The target is a bacterial protein containing a pyridoxamine 5'-phosphate oxidase N-terminal domain. Its site is a mostly helical surface rich in acidic residues, with some lysines and hydrophobic side chains among them.

Target sequence: MCLIYRFNVPNRFQNIQFRQEIFGWRYMELAEAMSLLTENHTAVAITVNKAGNPQSTVVTTGMVDGKLCWISRGRTIKVKNIERTGRATVTVLNLVTRRYVTVEGTAIISHWPEETDEIDDHVKLLKEVYIAMDRSPSQSDFEFSETMKEEKRTVISITPEFVYGSLTQR

The binder is an antibody Fv. Its residues are marked HC (heavy chain) or LC (light chain) and numbered sequentially along each chain; unmarked residues belong to the target.

Starting design: VH: EVQLVESGGGLVQPGGSLRLSCATSGYTFDYYAMHWVRQAPGKGLEWVASIRVYKGKTNYNQRFKGRFTISLDKSKRTAYLQMNSLRAEDTAVYYCASGGYLYFDYWGQGTLVTVSS VL: DIQMTQSPSSLSASVGDRVTITCRASQSVRKGFFNRLHWYQQKPGKAPKVLISYAKTLQSGVPSRFSGSGSGTDFTLTISSLQPEDFATYYCQHSRDTTWTFGQGTKVEIK

In silico complex, binder last:
């Protein structure tokens, strides 16, 4: 039988196949999770502070270009944690059916930029995230752009590396 | 309503100069960029120059070898294109455009510059 | 500089036809989340009008028969059912770096 059952496991805990074999977790492909991730927007974002402790916050999420995103005001504690660690874990929930998907991966902070061409891209990104969160703006594109330039909000994006959860819970 | 109105076009001899103006209204001028784009008769569109209104940073199409200068008067919400050492191949309709920095949401109707010897 | 090549240079089509126009960049025009590639329509004697921004985003007031697709270097503008008002010249334009380059244009004419 496989020697993997011994608890002296190397630093390969990040390897998805090894984790499945040792811990009994079932990871899914992102494609399997897309329905839940795109149709549900209530989520808990988990980041790690300087002391090594998890901090959790309720956020609203949406999928944009294969990344799980939410909008934040700039200098929050979760933004600072992500700038330090480059990682986040987010669980997206359906509270009625108790289904959920957790996405773990590399996290990027897109702060309001200073350069004009980057601002245009950032406003476009904000609109895509609002649409993906099921909060499509009712303003014209022009009015939306002016509002975003006043608010100067931050986008947090997670590239999914590990996806797991329960799609069949009732 | 967003409006852009060009003026200052006309007939000029080779080697001459013109200054084009683009008066704007209907939006927050500092939030956007101003651009000049030209179109020679029967030809395609050619970008000339851009200016970031907020910081005043300019970019130029190198084909014009420093002969053209874009500038602003923020109090008048107006952009300018100073064209010097004009040549026959500069004959074109000159459009101003605005909106985002990366593409041209709003266009004026254009002003014709004819450079004829 | 990134060069833009449109194909075809012109085409003839009937009302109701599906029309496709391609744009190829000599280098990728993608930056971050988005392709910095945009489509314009121009009718004779009129200023250009932006139809599509960021390769696929339809501008406000543009009919849904227009669509854009592609990524990186290869892009397509599609008109699903050509209407009489769609006979015009179409341009792609990139804004990847500090240069703004248009394709040479595609004239769509009535057959």
């Amino acid at each position: 039988m496989c020697l993997i059952y011994r608890f002296n496991v190397p630093n390969r805990f990040q390897n998805i196949q090894f984790r499945q074999e040792i811990f009994g977790w079932r990871y899914m492909e992102l494609a399997e999770a897309m329905s839940l991730l795109t149709e549900n927007h209530t989520a808990v974002a988990i980041t790690v502070n300087k002391a090594g402790n998890p901090q959790s916050t309720v956020v609203t999420t949406g999928m944009v270009d294969g990344k799980l995103c939410w909008i934040s005001r700039g200098r929050t504690i979760k933004v600072k944690n992500i700038e330090r660690t480059g990682r986040a874990t987010v669980t997206v929930l359906n509270l009625v059916t108790r289904r959920y998907v957790t996405v773990e991966g590399t996290a990027i902070i897109s702060h309001w930029p200073e350069e004009t061409d980057e601002i245009d891209d950032h406003v476009k990104l904000l609109k895509e995230v609002y649409i993906a969160m099921d909060r499509s703006p009712s303003q014209s594109d022009f009015e939306f752009s002016e509002t975003m330039k006043e608010e100067k909000r931050t986008v947090i994006s997670i590239t999914p590396e590990f996806v797991y959860g329960s799609l069949t819970q009732r | 309503e967003v409006q852009l109105v060009e003026s200052g076009g006309g007939l000029v001899q080779p080697g001459g100069s013109l200054r084009l103006s683009c008066a704007t209204s209907g939006y927050t001028f500092d939030y956007y960029a101003m651009h000049w784009v030209r179109q020679a008769p029967g030809k395609g569109l050619e970008w000339v120059a851009s200016i970031r209104v907020y910081k005043g940073k300019t970019n130029y199409n190198q084909r014009f070898k420093g002969r053209f200068t874009i500038s602003l008067d923020k109090s008048k919400r107006t952009a300018y294109l100073q064209m010097n050492s004009l040549r026959a191949e500069d004959t074109a309709v000159y459009y101003c455009a605005s909106g985002g920095y990366l593409y041209f949401d709003y266009w004026g109707q254009g002003t014709l510059v004819t450079v004829s010897s | 500089d990134i060069q833009m090549t449109q194909s075809p240079s012109s085409l003839s089509a009937s009302v109701g036809d599906r029309v496709t126009i391609t744009c190829r960049a000599s280098q990728s025009v993608r930056k971050g989340f988005f392709n910095r590639l945009h489509w314009y329509q121009q009718k004779p004697g009129k200023a250009p009008k932006v139809l599509i921004s960021y390769a696929k985003t339809l501008q406000s007031g543009v009919p849904s028969r227009f669509s854009g697709s592609g990524s990186g270097t290869d892009f397509t503008l599609t008109i699903s059912s050509l209407q009489p008002e769609d006979f015009a010249t179409y341009y792609c334009q990139h804004s990847r770096d500090t240069t703004w380059t248009f394709g040479q244009g595609t004239k769509v004419e009535i057959k």

Every structure and binding effect here is computed, not measured. Each variant is made from the best design so far, called the template, and compared with it.

Q: LC Gln59, in CDR-L2, has no stable contact with the target. What does asparagine in its place do?

A: It is predicted to improve binding, and the variant becomes the template. LC Asn59 only grazes Asp141, too little to explain the gain.

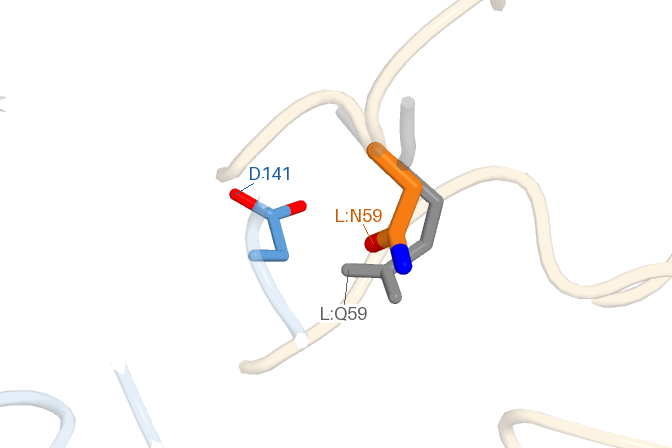
Asparagine in place of LC Gln59 near Asp141, with the old side chain gray, the new one orange and target residues blue. In every panel, a dashed line is a polar contact in that particular model; only those that persist from model to model count as bonds in the text.

Q: HC Tyr32, in CDR-H1, lies against Phe142, Glu146 and Lys149 and hydrogen-bonds to Glu146. How does asparagine fare in its place?

A: The variant is predicted to bind worse, so the template stays. HC Asn32 makes no lasting contact, and neighbouring HC Tyr31 loses its packing against Glu146 and its backbone hydrogen bond to Lys149. In this setting, the ring probably helps seat the loop.

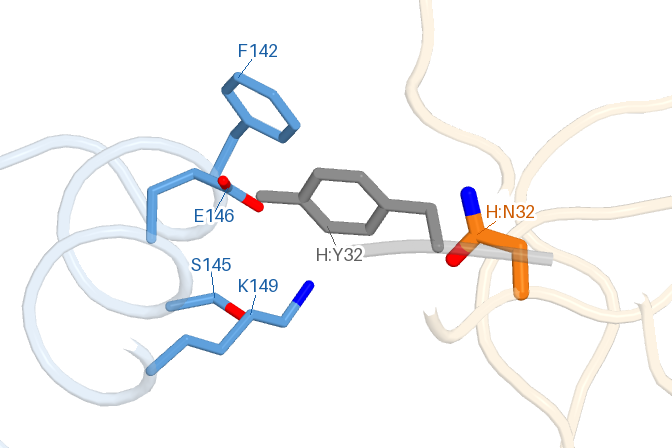
Asparagine in place of HC Tyr32, with Phe142, Glu146 and Lys149.

Q: LC Tyr54, in CDR-L2, rests against Asp121 and Lys124 and hydrogen-bonds to Asp121 and the backbone of Asp120 and Asp121. What if phenylalanine takes its place?

A: The variant is far inferior by the score and is dropped. It cannot be placed reliably on the target. Phenylalanine lacks only the hydroxyl, suggesting that this template depends on that group's hydrogen bonds.

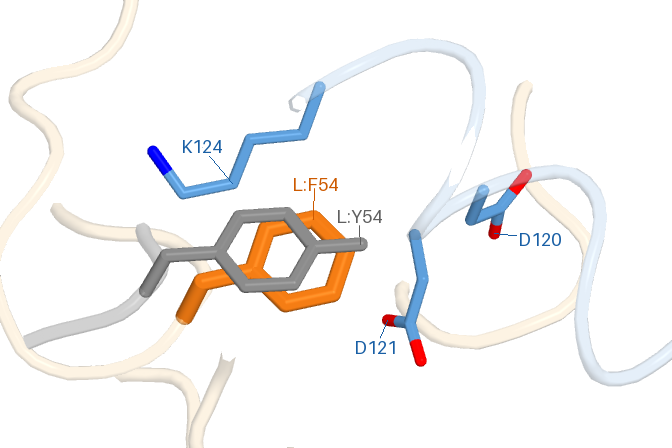
Phenylalanine in place of LC Tyr54, with Asp120, Asp121 and Lys124.

Q: What about isoleucine in place of HC Tyr31 and threonine in place of HC Val53? The tyrosine, in CDR-H1, touches Glu146 and Lys149, and its backbone hydrogen-bonds to Lys149. The valine, in CDR-H2, has no regular partner.

A: Together they are predicted to impair binding greatly, and neither is kept. No dependable complex emerges. Branching near the backbone at HC Ile31 might disturb the loop, but either mutation could be responsible.

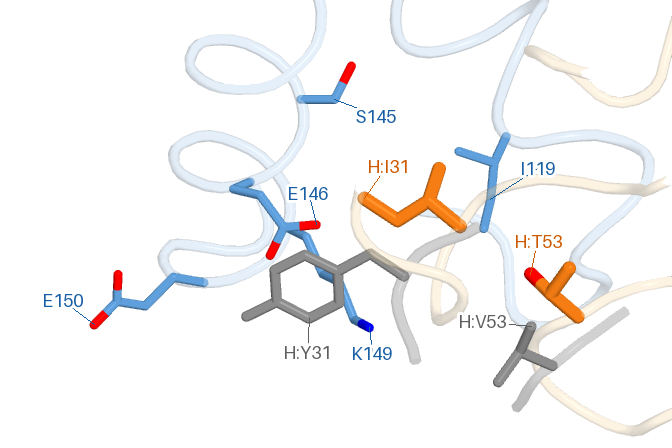
Isoleucine in place of HC Tyr31 and threonine in place of HC Val53, with Ile119, Glu146 and Lys149.

Q: HC Tyr106, in CDR-H3, leans on Phe142, while LC Phe34, in CDR-L1, covers Asp121, Lys124, Leu125 and Glu128. What follows from arginine in place of each?

A: This variant is predicted to bind far worse and is set aside, its position on the target uncertain. Even on an acidic site, added positive charge apparently cannot replace the packing of one or both rings.

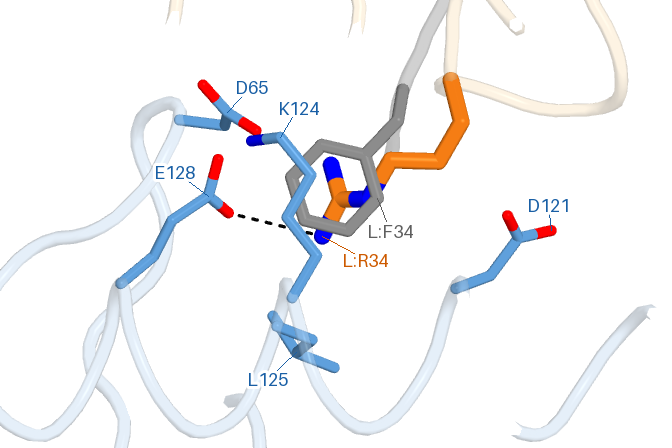
Arginine in place of LC Phe34, with Asp121, Lys124, Leu125 and Glu128.

Q: HC Tyr27 (CDR-H1) contacts Phe142, LC Phe33 (CDR-L1) contacts Asp65, Lys67 and Leu125, and LC Ser60 (CDR-L2) brushes Asp141. What happens with aspartate, tyrosine and arginine in their respective places?

A: By the score the result is far inferior, and the template stands. The modelled complex is unreliable. A carboxylate beside hydrophobic Phe142 is a plausible cost, though its effect is not isolated.

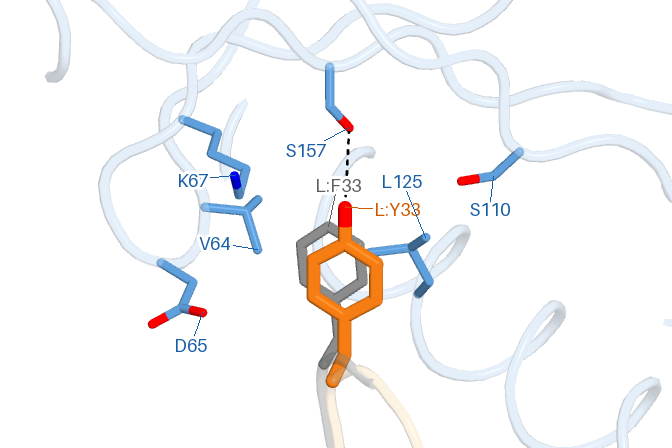
Tyrosine in place of LC Phe33, with Asp65, Lys67 and Leu125.

Q: What comes of combining leucine in place of HC Tyr31, asparagine in place of HC Tyr32 and phenylalanine in place of LC Tyr54? The HC tyrosines together engage Phe142, Glu146 and Lys149, and the LC tyrosine engages Asp120, Asp121 and Lys124.

A: The combination is predicted to bind better, and all three mutations enter the template. HC Leu31 touches Glu146, Lys149 and now Glu150, keeping the backbone bond to Lys149. HC Asn32 meets Phe142 and hydrogen-bonds to Glu146 and Lys149. LC Phe54 lies against Asp120, Asp121 and Lys124 without hydrogen bonds.

Elsewhere, HC Lys57 gains a salt bridge to Asp117, HC Asp105 reaches Phe142, and LC Ser60 bonds to the Asp141 backbone. HC Val2 leaves Phe142, HC Thr28 loses its side-chain bond to Glu146, and LC Phe33 loosens from Asp65.

Two of these mutations were inferior alone, so context matters. Leucine may let the neighbouring asparagine reach its partners as the interface resettles, but no variant tests leucine alone.

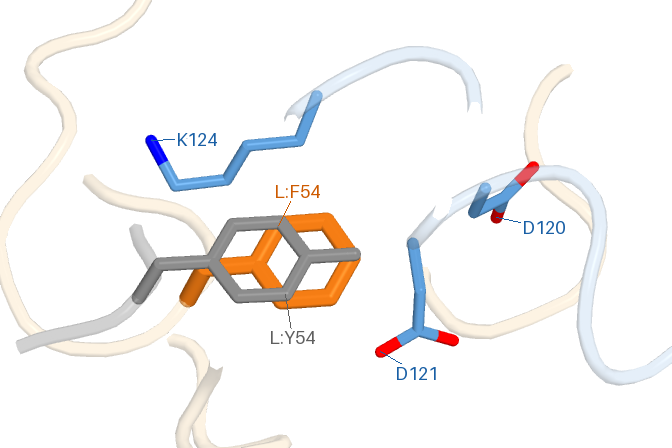
Phenylalanine in place of LC Tyr54, beside Asp120, Asp121 and Lys124.

Q: HC Tyr101, in CDR-H3, touches Thr116, Ile119, Asp120 and Lys149, and its backbone bonds to Asp120. In CDR-L1, LC Lys31 skims Glu118 and Asp121, and LC Phe33 skims Asp65 and Leu125. How do lysine, asparagine and tryptophan fare in their respective places?

A: They are predicted to impair binding severely and are discarded. With no trustworthy structure, lost aromatic packing at HC Tyr101 is only one possible cause.

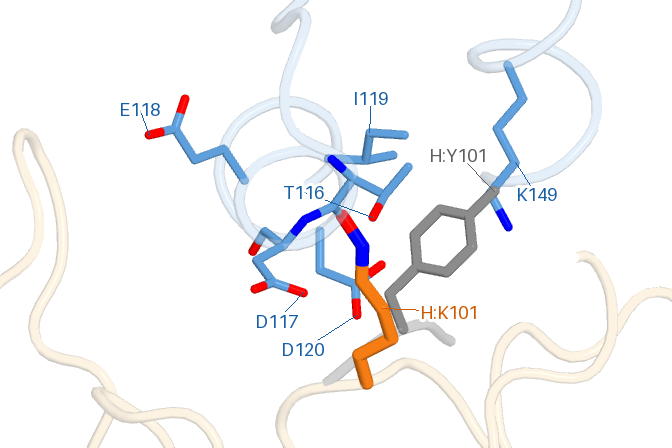
Lysine in place of HC Tyr101, with Thr116, Ile119, Asp120 and Lys149.

Q: What about serine in place of HC Asn32, arginine in place of HC Gly100 and leucine in place of LC Phe54? The asparagine engages Phe142, Glu146 and Lys149, the CDR-H3 glycine just reaches Asp120, and the phenylalanine covers Asp120, Asp121 and Lys124.

A: The template remains, as this variant is far inferior by the score and finds no convincing placement. Arginine may crowd the space glycine leaves, or the smaller replacements may fall short of their partners.

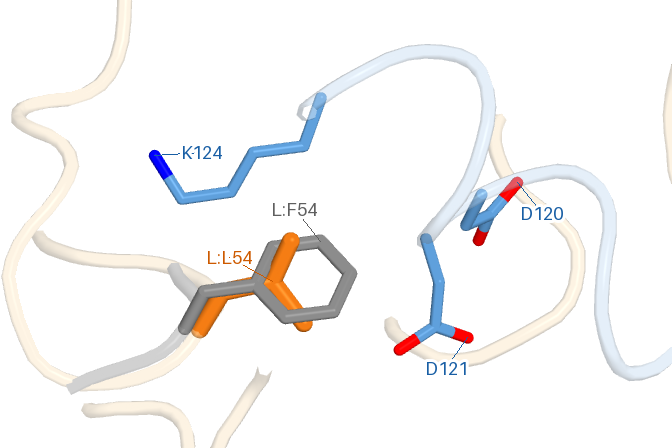
Leucine in place of LC Phe54, overlaid on the template's pose, with Asp120, Asp121 and Lys124.

Q: HC Leu31 sits against Glu146, Lys149 and Glu150. LC Arg36, in CDR-L1, forms a salt bridge with Asp121 and bonds to the Asp117 backbone. What do serine in place of the leucine and tyrosine in place of the arginine do?

A: Predicted binding is far worse, so both are left behind. The new contacts cannot be read with confidence. Serine offers little packing surface and tyrosine cannot form a salt bridge; either loss could matter.

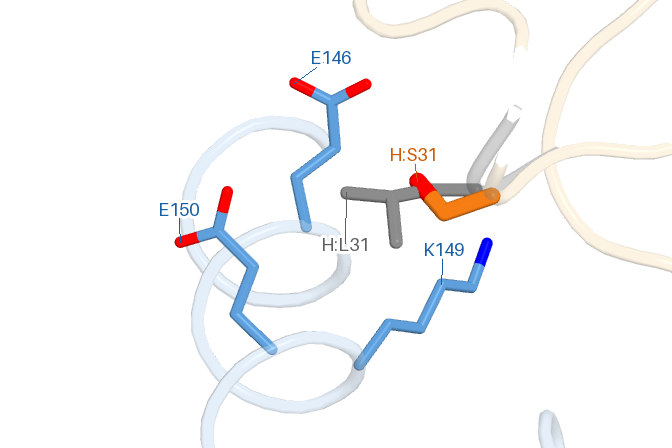
Serine in place of HC Leu31, overlaid on the template's pose, with Glu146, Lys149 and Glu150.

Q: What results from arginine in place of HC Tyr27, tryptophan in place of HC Tyr101 and asparagine in place of HC Leu102? HC Tyr27 touches Phe142. Both CDR-H3 residues press against Asp120 and bond to it through their backbones, with HC Tyr101 also reaching Thr116, Ile119 and Lys149.

A: The variant is predicted to bind much worse and is not kept. Its arrangement on the target is unclear. Packing at Phe142 may suffer, or the bulkier tryptophan may displace CDR-H3.

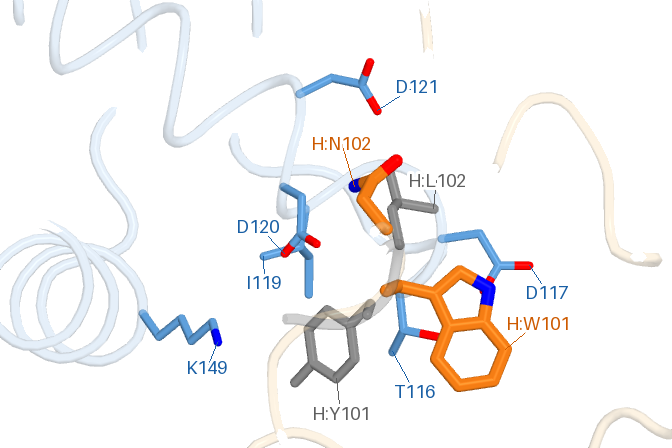
Tryptophan in place of HC Tyr101 and asparagine in place of HC Leu102, overlaid on the template's pose, with Thr116, Asp117 and Asp120.

Q: HC Arg52, in CDR-H2, touches Thr116 and forms a salt bridge with Asp117, while LC Phe33 lightly contacts Asp65 and Leu125. What happens with tyrosine in place of the arginine and isoleucine in place of the phenylalanine?

A: The variant is superior by the score and becomes the template. HC Tyr52 rests on Thr116, and LC Ile33 settles against Asp65. Asp117 loses its salt bridges to HC Arg52 and HC Lys57, while LC Lys31 gains one with Glu118. A closer fit may outweigh the lost charge pairs, though neither mutation can be credited alone.

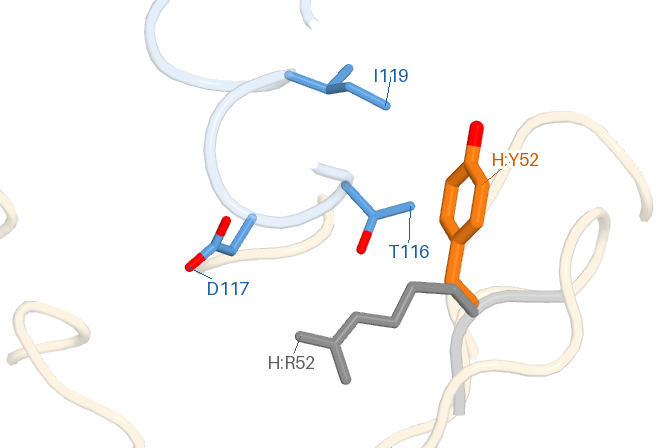
Tyrosine in place of HC Arg52, with Thr116, Asp117 and Ile119.

Q: What about proline in place of HC Val53, asparagine in place of HC Leu102 and lysine in place of LC Trp100, in CDR-L3? Only the leucine consistently meets the target, at Asp120.

A: Predicted binding is about the same, and the template is unchanged. HC Asn102 keeps the backbone bond to Asp120 and trades packing for a hydrogen bond to the Asp117 backbone. The other new residues make no stable contact. HC Tyr103 now touches Asp120, LC Lys31 and LC Arg36 form salt bridges with Asp117, and HC Lys55 loses its bond to the Glu114 backbone. Gains and losses seem to cancel.

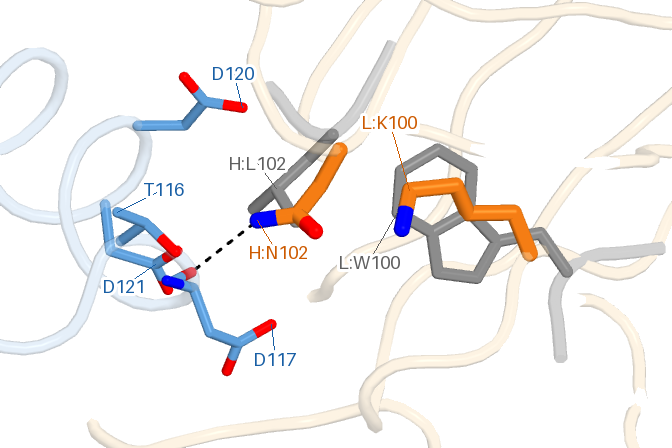
Asparagine in place of HC Leu102 and lysine in place of LC Trp100, with Asp117 and Asp120.

Q: HC Tyr101 touches Thr116 and, like HC Leu102, holds Asp120 by packing and a backbone bond. LC Arg36 engages Asp117 and Asp121. How do histidine, phenylalanine and valine fare in their respective places?

A: They are predicted to impair binding sharply, and the template is retained. No reliable complex is obtained. Valine cannot preserve the salt bridge to Asp121, and the altered CDR-H3 side chains may also fit poorly.

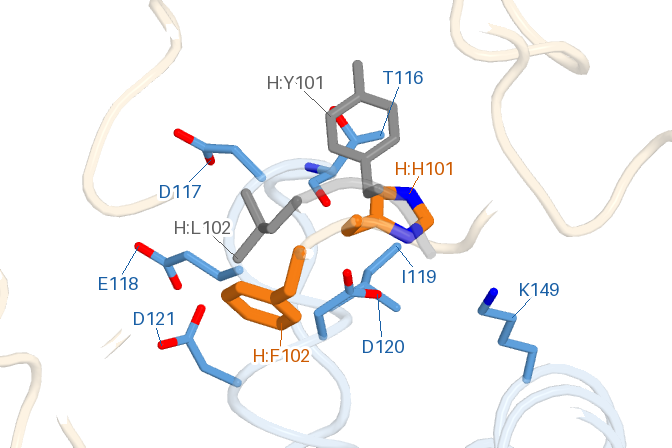
Histidine in place of HC Tyr101 and phenylalanine in place of HC Leu102, overlaid on the template's pose, with Thr116, Asp120 and Asp121.

The best design overall carries HC Leu31, HC Asn32, HC Tyr52, LC Ile33, LC Phe54 and LC Asn59. It is predicted to bind far better than the starting design, with a confidently modelled interface.

Final design: VH: EVQLVESGGGLVQPGGSLRLSCATSGYTFDLNAMHWVRQAPGKGLEWVASIYVYKGKTNYNQRFKGRFTISLDKSKRTAYLQMNSLRAEDTAVYYCASGGYLYFDYWGQGTLVTVSS VL: DIQMTQSPSSLSASVGDRVTITCRASQSVRKGIFNRLHWYQQKPGKAPKVLISFAKTLNSGVPSRFSGSGSGTDFTLTISSLQPEDFATYYCQHSRDTTWTFGQGTKVEIK

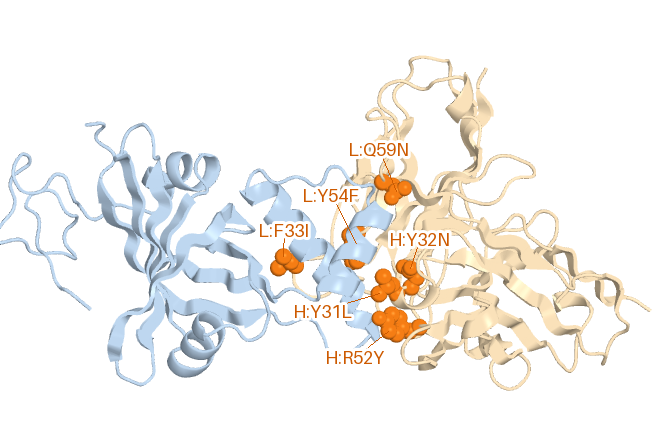
The final complex, with the target pale blue, the binder pale orange and side chains that differ from the start as orange spheres.

On this target, the predictions favor a binder that covers two helical patches. Around Phe142, Glu146 and Lys149, they favor aromatic packing from HC Tyr27 and HC Tyr106, with aliphatic HC Leu31 beside hydrogen-bonding HC Asn32. From Thr116 to Glu128, they favor the rings of HC Tyr52, HC Tyr101, LC Phe34 and LC Phe54, backbone hydrogen bonds from CDR-H3 to Asp120, and the positive charge of LC Arg36 at Asp121. Most of these preferences are inferred from contacts and grouped mutations.

The predictions argue against trading packed rings for charged side chains, since every variant that does so is far inferior despite the site's acidity. They also caution against judging a mutation outside its context: HC Asn32 and LC Phe54 are each inferior alone, yet superior when introduced together with HC Leu31.